# Mutating a minibinder against serine O-acetyltransferase

The target was a serine O-acetyltransferase from Bacteroidota, possibly just one domain of this cysteine biosynthesis enzyme. The site consisted of two largely hydrophobic strand segments and their flanking loops.

Target sequence: MCYPIDKYFIIDIHTKLGKGVQLAHPYSTILNAESIGENLYVNHLVTVGEKNGKKPRLGDNVQLHAGCMIIGGITIGSNVEIGAGAVVVKDVPNNAIVVGNPSRVIAYKS

Starting binder, 87 residues: DESRHSSLQLEFILLDDGREYEVRIEVNDGLVVYAENPAVSARPISASGNEFEFTATLDGFTYDWRFNARTGILIVDSRTDRRSDRQ

Modelled complex:
């Protein structure tokens, strides 16, 4: 089904992107980061955004599930999974699986 | 226009210092690109089956895009510097 203008996402042009970023139905998703590594997976209603003039840095192979928020001058490691609806305002170590608001690490990948 | 109801349409916004630049790609009998001003250019690269490849450039920032119309997945590849046409 094709109708004009029913899908939007926003990316700040200064966001440094690695290769292979996947936007899976990115309706209402906003990407505004200092840097994002390779193979980002991001779904809808995700906000990656600045706070107080500082932007997030994301590593490689990060998964951002629907409705999550990554805000401020924090560092998200590589191979991280951010659960749906999570609100992340603190650094996340490599390989972490993060959920909740406020967010917390609930597991580490293999 | 009557062709809009039979075409694939992909739309995204490039954000530059608070200013929004809309880029719209339509597939009808070929790839058609709308950009709101001359500082934004987007051009098709290829179309095959359900996959459509294009670039979008604003002020030297270039994104390579690949859209799969069957799955709805949009893949964004690496950026190039402001002088992408010189690569």
């Amino acid at each position: 089904m094709c109708y004009p203008i029913d899908k939007y996402f926003i990316i700040d042009i200064h966001t440094k992107l690695g290769k292979g970023v996947q936007l899976a139905h990115p309706y209402s998703t906003i990407l505004n980061a200092e840097s994002i590594g390779e193979n980002l997976y991001v779904n809808h209603l995700v906000t990656v955004g600045e706070k107080n003039g500082k932007k997030p840095r994301l590593g490689d192979n990060v998964q951002l599930h629907a409705g999550c928020m990554i805000i401020g001058g924090i560092t998200i490691g590589s191979n991280v999974e951010i659960g749906a609806g999570a609100v992340v305002v603190k650094d996340v170590p490599n390989n972490a699986i993060v959920v909740g608001n406020p967010s917390r690490v609930i597991a580490y990948k293999s | 226009d009557e062709s809009r109801h039979s075409s694939l349409q992909l739309e995204f916004i490039l954000l530059d210092d608070g200013r929004e630049y809309e880029v719209r790609i339509e597939v009808n009998d070929g790839l058609v690109v709308y950009a709101e001003n001359p500082a934004v250019s987007a051009r098709p690269i290829s179309a095959s089956g359900n996959e459509f490849e294009f670039t979008a450039t604003l002020d030297g920032f270039t994104y390579d895009w690949r859209f799969n119309a069957r799955t709805g997945i949009l893949i964004v590849d690496s950026r190039t510097d402001r002088r992408s046409d010189r690569q």

At the start, binder strand 1 made backbone hydrogen bonds with target Phe9, Ile11 and Ile13, while strand 7 paired with target Gly20, Val21 and Leu23. Aromatic side chains from strand 6 reached target Phe9, Ile13, His14 and Leu17.

All structures and outcomes here came from computational prediction, not from an assay. Each candidate was made from, and compared with, the best design so far, called the parent. Mutations always refer to the binder.

## Ser7Leu and Val76Glu

Ser7, in a loop, had no steady contact with the target. Val76, in strand 7, made backbone hydrogen bonds with target Gly20 and Val21 and rested against Leu23. The candidate came out behind in the prediction and could not be placed reliably. A carboxylate among hydrophobic side chains was the likelier problem, though neither mutation was tested alone.

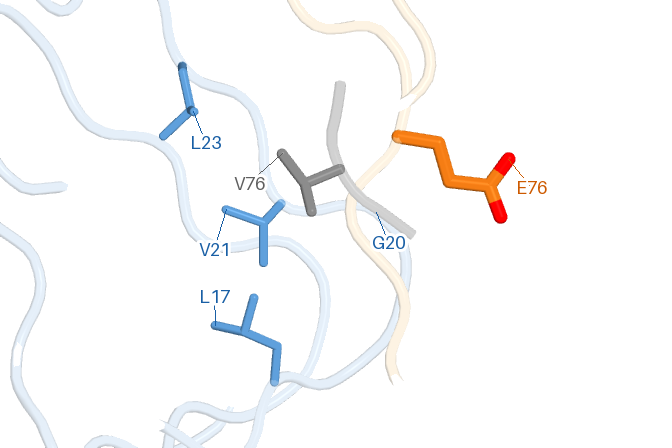
Val76Glu laid onto the parent's pose, with the old side chain gray, the new one orange, and target Leu17, Gly20, Val21 and Leu23 blue. Each close-up shows one of several predicted models, with close polar atoms joined by dashes; the text counts only contacts that most of the models share.

## Ile75Thr

Ile75, in strand 7, lay against target Gly20. Replacing it with threonine gave a large predicted gain, and this candidate became the parent.

Thr75 contacted target Gln22, and binder Phe12 and Leu74 both picked up target Tyr8. Binder Leu14 loosened from target Ile13, and binder Tyr63 from target Leu17. Threonine keeps the beta branching that favors a strand but is smaller and more polar, which may have suited a glutamine neighbor and let the interface settle differently.

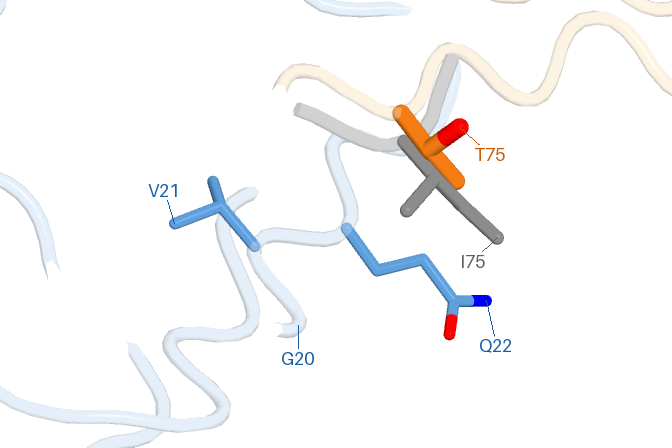
Ile75Thr beside target Gly20, Val21 and Gln22.

## Ile13Phe and Val76Trp

Binder Ile13, in strand 1, paired its backbone with target Phe9 and Ile11 and touched Ile10. Val76 now sat against target Val21. The double mutant fell far behind in the prediction, with no dependable binding arrangement. Bulky rings may have crowded the paired strands, but either mutation could have been responsible.

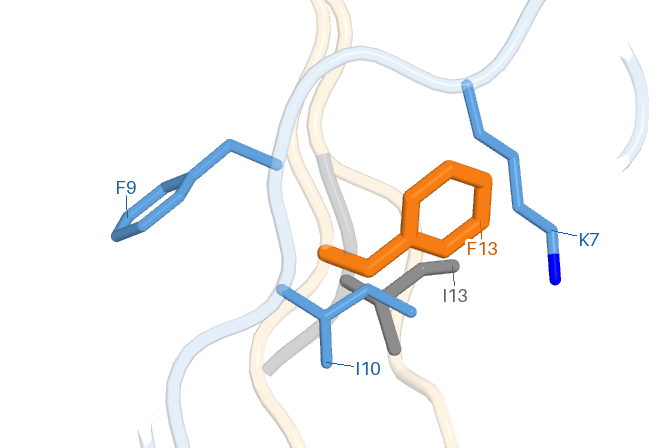
Ile13Phe with target Lys7, Phe9 and Ile10.

## Leu10Tyr

Leu10, in strand 1, leaned on target Tyr8. Tyrosine here was predicted to diminish binding sharply. It still touched target Tyr8, but binder Glu11 lost target Ile5, and Thr75 lost target Gln22. The larger, more rigid side chain may have disturbed the fit as far away as strand 7.

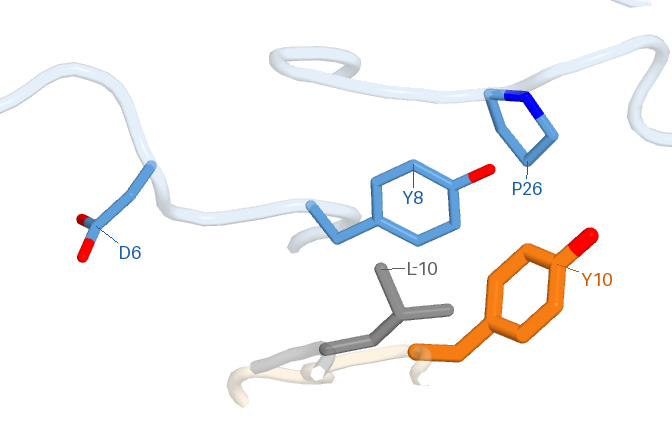
Leu10Tyr among target Asp6, Tyr8 and Pro26.

## Glu11Ile and Leu14Ser

Both positions lay in strand 1. Glu11 touched target Ile5 and Lys7 and made backbone hydrogen bonds with Asp6 and Tyr8, while Leu14 only grazed target Ile11 and Ile13. The result was a large predicted loss.

The binder shifted: its new Ile11 paired with target Phe9 and Ile11, Ser14 met target Ile13, and binder Phe12 left target Tyr8 and Phe9 for Ile11. The strand had apparently slipped by two residues, perhaps because its hydrophobic pattern had changed.

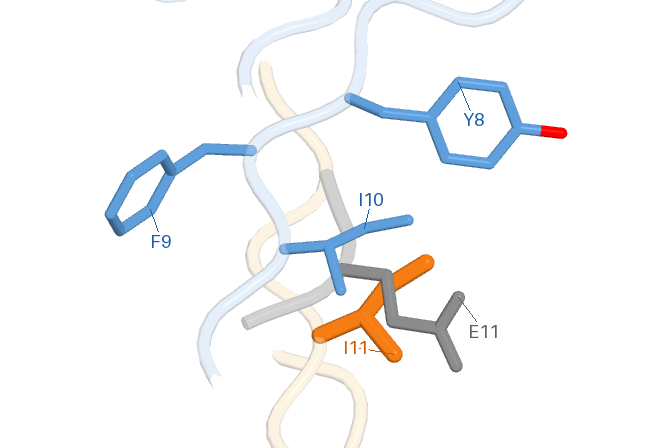
Glu11Ile near target Tyr8, Phe9 and Ile10, with the old binder laid onto the new pose.

## Glu11Ser

This candidate changed only Glu11, which lay along target Ile5 through Tyr8. The prediction was essentially unchanged, and the parent stayed. Ser11 gave up the packing with target Ile5 and Lys7 and made backbone hydrogen bonds with Tyr8 and Phe9, suggesting that the glutamate side chain was dispensable.

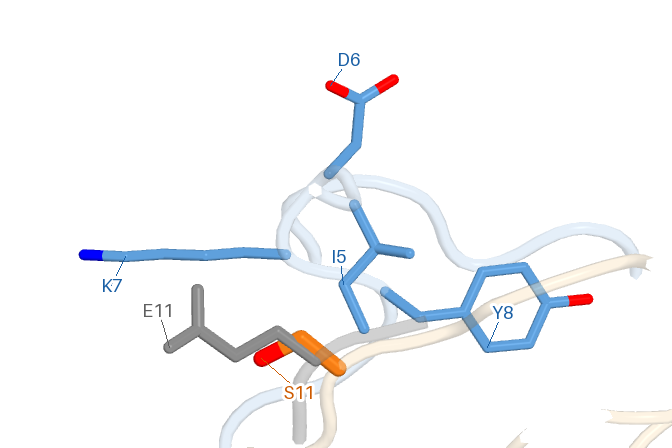
Glu11Ser alongside target Ile5, Asp6, Lys7 and Tyr8.

## Glu11Tyr

The same glutamate, next to target Ile5 and Lys7, became tyrosine. This one came out behind in the prediction. Tyr11 paired with the backbone of target Lys7 and Phe9 and lay against Tyr8, while binder Leu10, Phe12 and Leu74 all lost that target ring. The new tyrosine may have displaced them, at a cost that fresh contacts with target Lys7 and Leu23 did not repay.

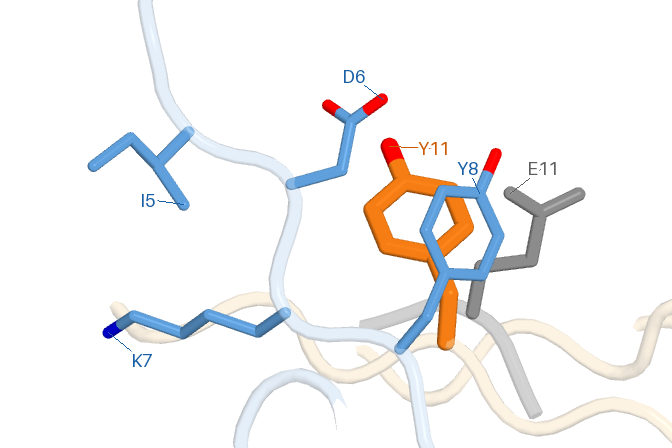
Glu11Tyr alongside target Ile5, Asp6, Lys7 and Tyr8.

## Asp17Val

Asp17, in the loop after strand 1, only brushed target Asp12 and His14. Valine made no appreciable difference to predicted binding and was not kept. It brushed the same residues, probably too lightly for its chemistry to matter.

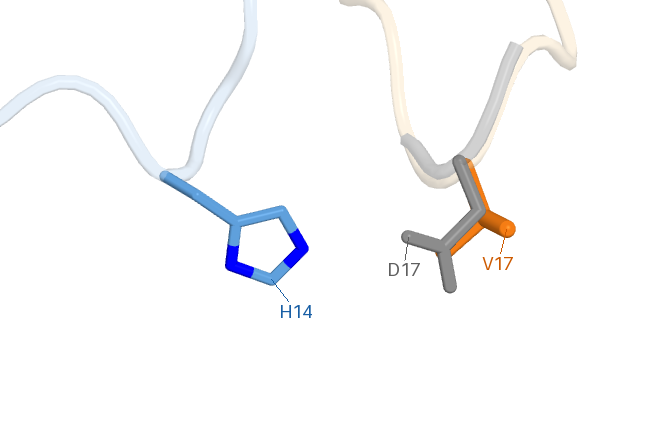
Asp17Val near target His14.

## Glu11Pro and Tyr63Phe

Glu11 paired with the backbone of target Asp6 and Tyr8. Tyr63, in strand 6, contacted target Ile11 and Ile13 and hydrogen-bonded to the latter's backbone. Together the mutations were predicted to boost binding, and both joined Thr75 in the new parent.

Pro11 touched target Asp6 and Lys7 and kept the backbone bond to Tyr8, which proline can accept through its carbonyl. Phe63 lost the hydrogen bond but held both isoleucines. Binder Leu14 gained target Ile13, and Trp65 gained target Ile11, although Leu74 lost target Tyr8. Removing the hydroxyl may have tightened the hydrophobic cluster, and proline may have stiffened the strand, but their contributions were not separated.

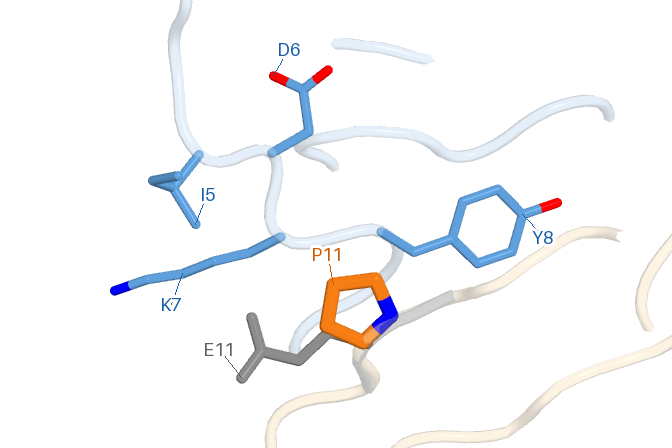
Glu11Pro with target Ile5, Asp6, Lys7 and Tyr8.

## Asp17Lys and Arg82Val

Of these loop residues, Asp17 skimmed target Asp12, and Arg82 had no lasting contact. The candidate came out level with the parent in the prediction and was set aside. Lys17 only grazed target Asp12 and His14, and Val82 stayed unengaged, so the charge reversal apparently created no useful salt bridge.

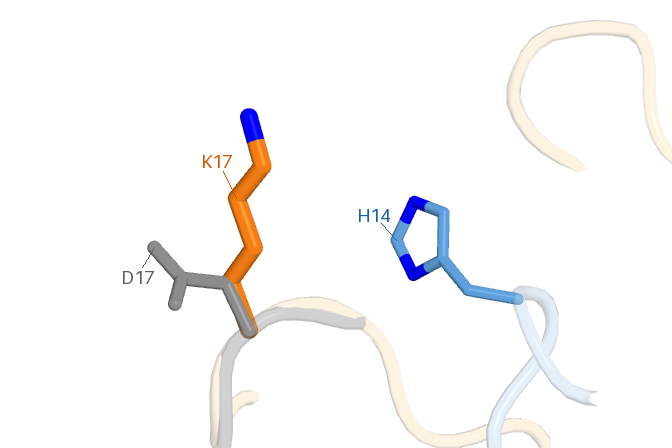
Asp17Lys near target His14.

## Ile13Lys and Glu20Ala

Binder Ile13 touched target Lys7 and Ile10, and Glu20, in strand 2, formed a salt bridge with that lysine. A large predicted loss followed.

Lys13 kept the backbone pairing but lost the packing, the salt bridge vanished, and Thr75 left target Gln22. New contacts from binder Arg79 to target Ile13 and Thr15 did not compensate. Adding a positive charge near target Lys7 while removing a negative one was plausibly costly, though each mutation's share remained unknown.

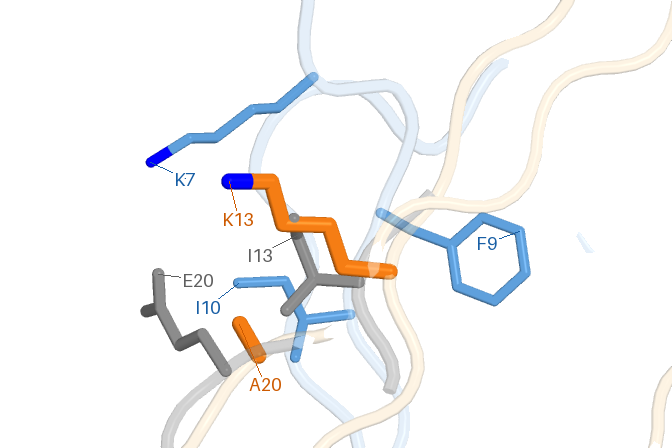
Ile13Lys and Glu20Ala with target Lys7, Phe9 and Ile10.

## Leu58Met and Val76Trp

Leu58, in strand 5, contacted target Ile13, and Val76 contacted target Val21. The prediction put this candidate far behind and gave it no trustworthy placement. Both candidates carrying Trp76 had now behaved this way, which pointed to limited room there, although each had a second mutation.

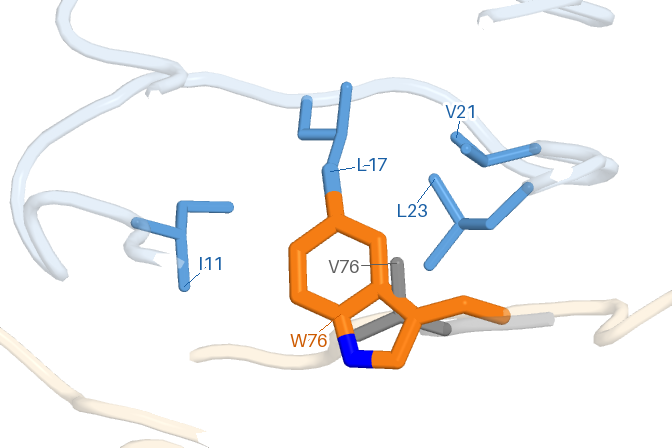
Val76Trp among target Ile11, Leu17, Val21 and Leu23.

## Ile13Val

Binder Ile13, resting on target Lys7 and Ile10, was shortened by one carbon. Predicted binding held steady, and the parent was retained. Val13 preserved both contacts and the backbone pairing, so a smaller beta-branched hydrophobe seemed sufficient.

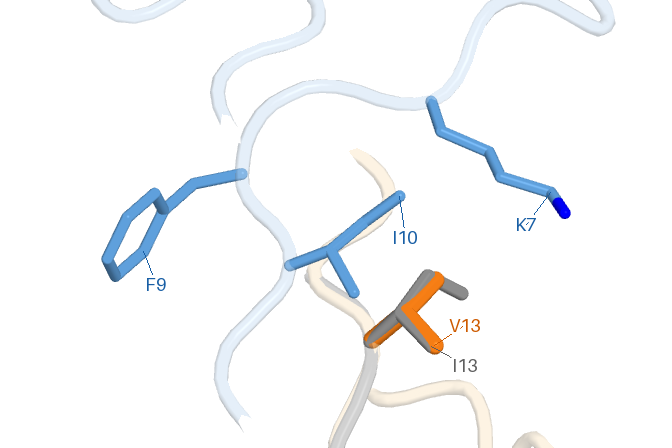
Ile13Val with target Lys7, Phe9 and Ile10.

## Arg79Gln

Loop residue Arg79 had reached the target loop around Thr15 in the starting design but had no stable contact in this parent. Glutamine brought neither a predicted gain nor a loss and was not adopted. It too stayed free of the target, which probably explained the indifference.

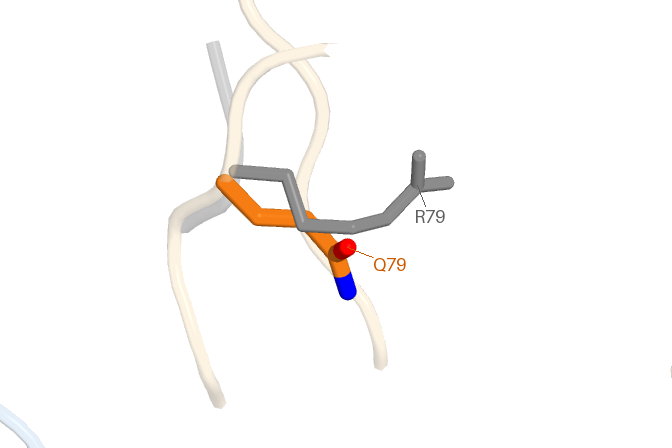
Arg79Gln, with no target residue close enough to be drawn.

## Asp16Glu and Phe63Tyr

Asp16, in strand 1, touched target Ile13, and Phe63 touched target Ile11 and Ile13. The pair was predicted to diminish binding greatly.

Glu16 kept its contact, but Tyr63 held only target Ile11. Binder Trp65 lost target Ile11, and Leu74 lost target Phe9. This fitted the idea that a hydroxyl at position 63 disturbed the hydrophobic cluster, although the longer Glu16 could also have contributed.

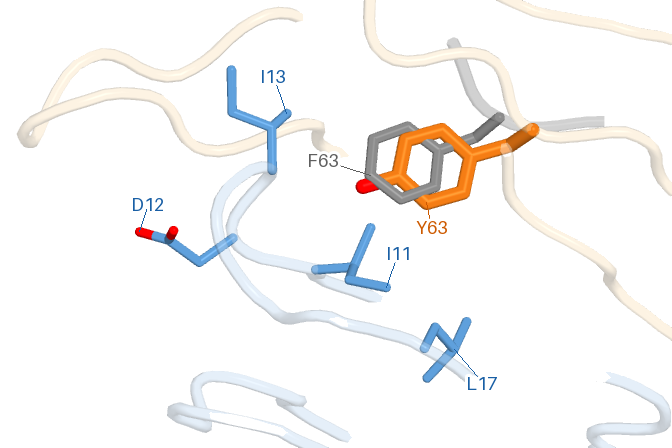
Phe63Tyr with target Ile11, Asp12, Ile13 and Leu17.

## Leu10Met and Pro11Arg

Leu10 lay against target Tyr8, while Pro11 touched target Asp6 and Lys7 and paired with Tyr8. The prediction was roughly a tie, leaving the parent in place. Met10 kept target Tyr8, and Arg11 kept target Lys7 and the backbone bond. Flexible methionine seemed to fit where tyrosine had not, and proline appeared not to be essential.

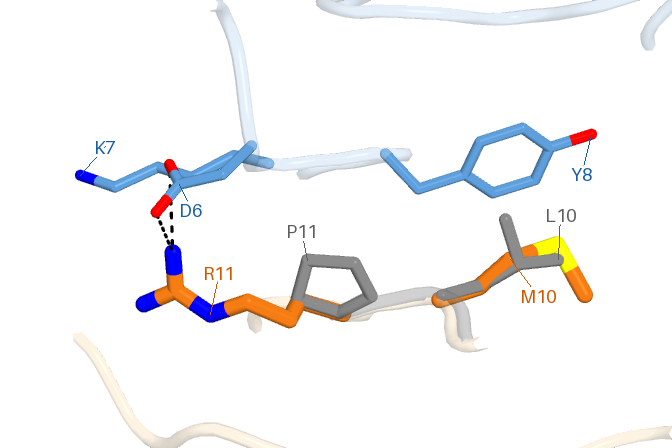
Pro11Arg and Leu10Met beside target Asp6, Lys7 and Tyr8.

## Ala42Ile and Phe61Ile

Ala42, in strand 4, made no consistent target contact, while Phe61, in strand 6, covered target Ile13 and His14. This candidate showed a predicted loss.

Ile61 kept both neighbors, and hydrogen bonds appeared from binder Asp16 to target His14 and from Asp77 to target Gly20. However, binder Gly72 lost its backbone bond with target His25, and Ile73 lost target Ala24. Either the missing ring or added bulk at position 42 might have moved strand 7; the contacts did not settle which.

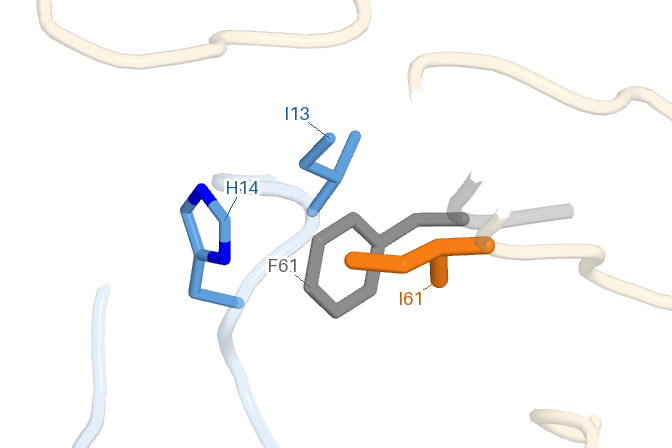
Phe61Ile beside target Ile13 and His14.

## The resulting design

The best design overall carried Glu11Pro, Tyr63Phe and Ile75Thr. It came out far ahead of the start in the prediction, with a confidently modelled interface.

Final sequence: DESRHSSLQLPFILLDDGREYEVRIEVNDGLVVYAENPAVSARPISASGNEFEFTATLDGFTFDWRFNARTGILTVDSRTDRRSDRQ

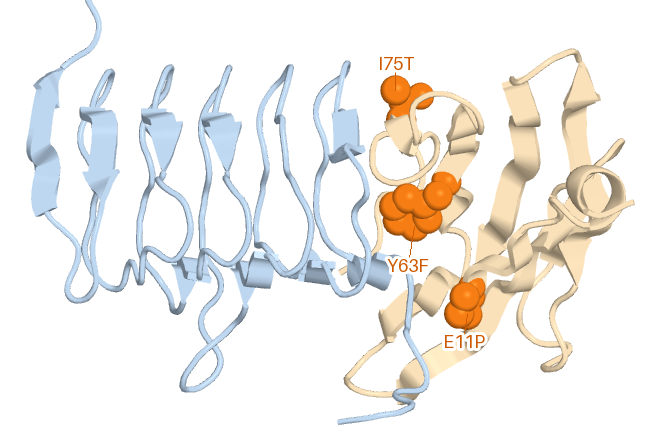
The whole final complex, with the target pale blue, the binder pale orange, and the side chains changed by Glu11Pro, Tyr63Phe and Ile75Thr as orange spheres.

## What this target wants from a binder

The predictions favored backbone pairing along both target segments: binder positions 11, 13 and 15 with target Tyr8 through Ile13, and positions 72 and 74 with target His25 and Leu23. Between these, binder Phe12, Leu14, Leu58, Phe61, Phe63, Trp65 and Leu74 covered the target's Phe9, Ile11 and Ile13.

The clearest preference was threonine over isoleucine at binder position 75, beside target Gln22. Position 13 accepted isoleucine or valine, and position 10 leucine or methionine. Position 11 tolerated glutamate, serine, proline or arginine, all of which preserved the backbone bond to target Tyr8. Paired mutations suggested, less firmly, keeping phenylalanine at 61 and 63, valine at 76, and an acid at 20 facing target Lys7.

The predictions disfavored tyrosine at binder positions 10 and 11. They also went against candidates with a bulky ring or a charge at 13 or 76, or with a slipped strand 1. The substitutions tried at loop positions 17, 79 and 82 made little predicted difference.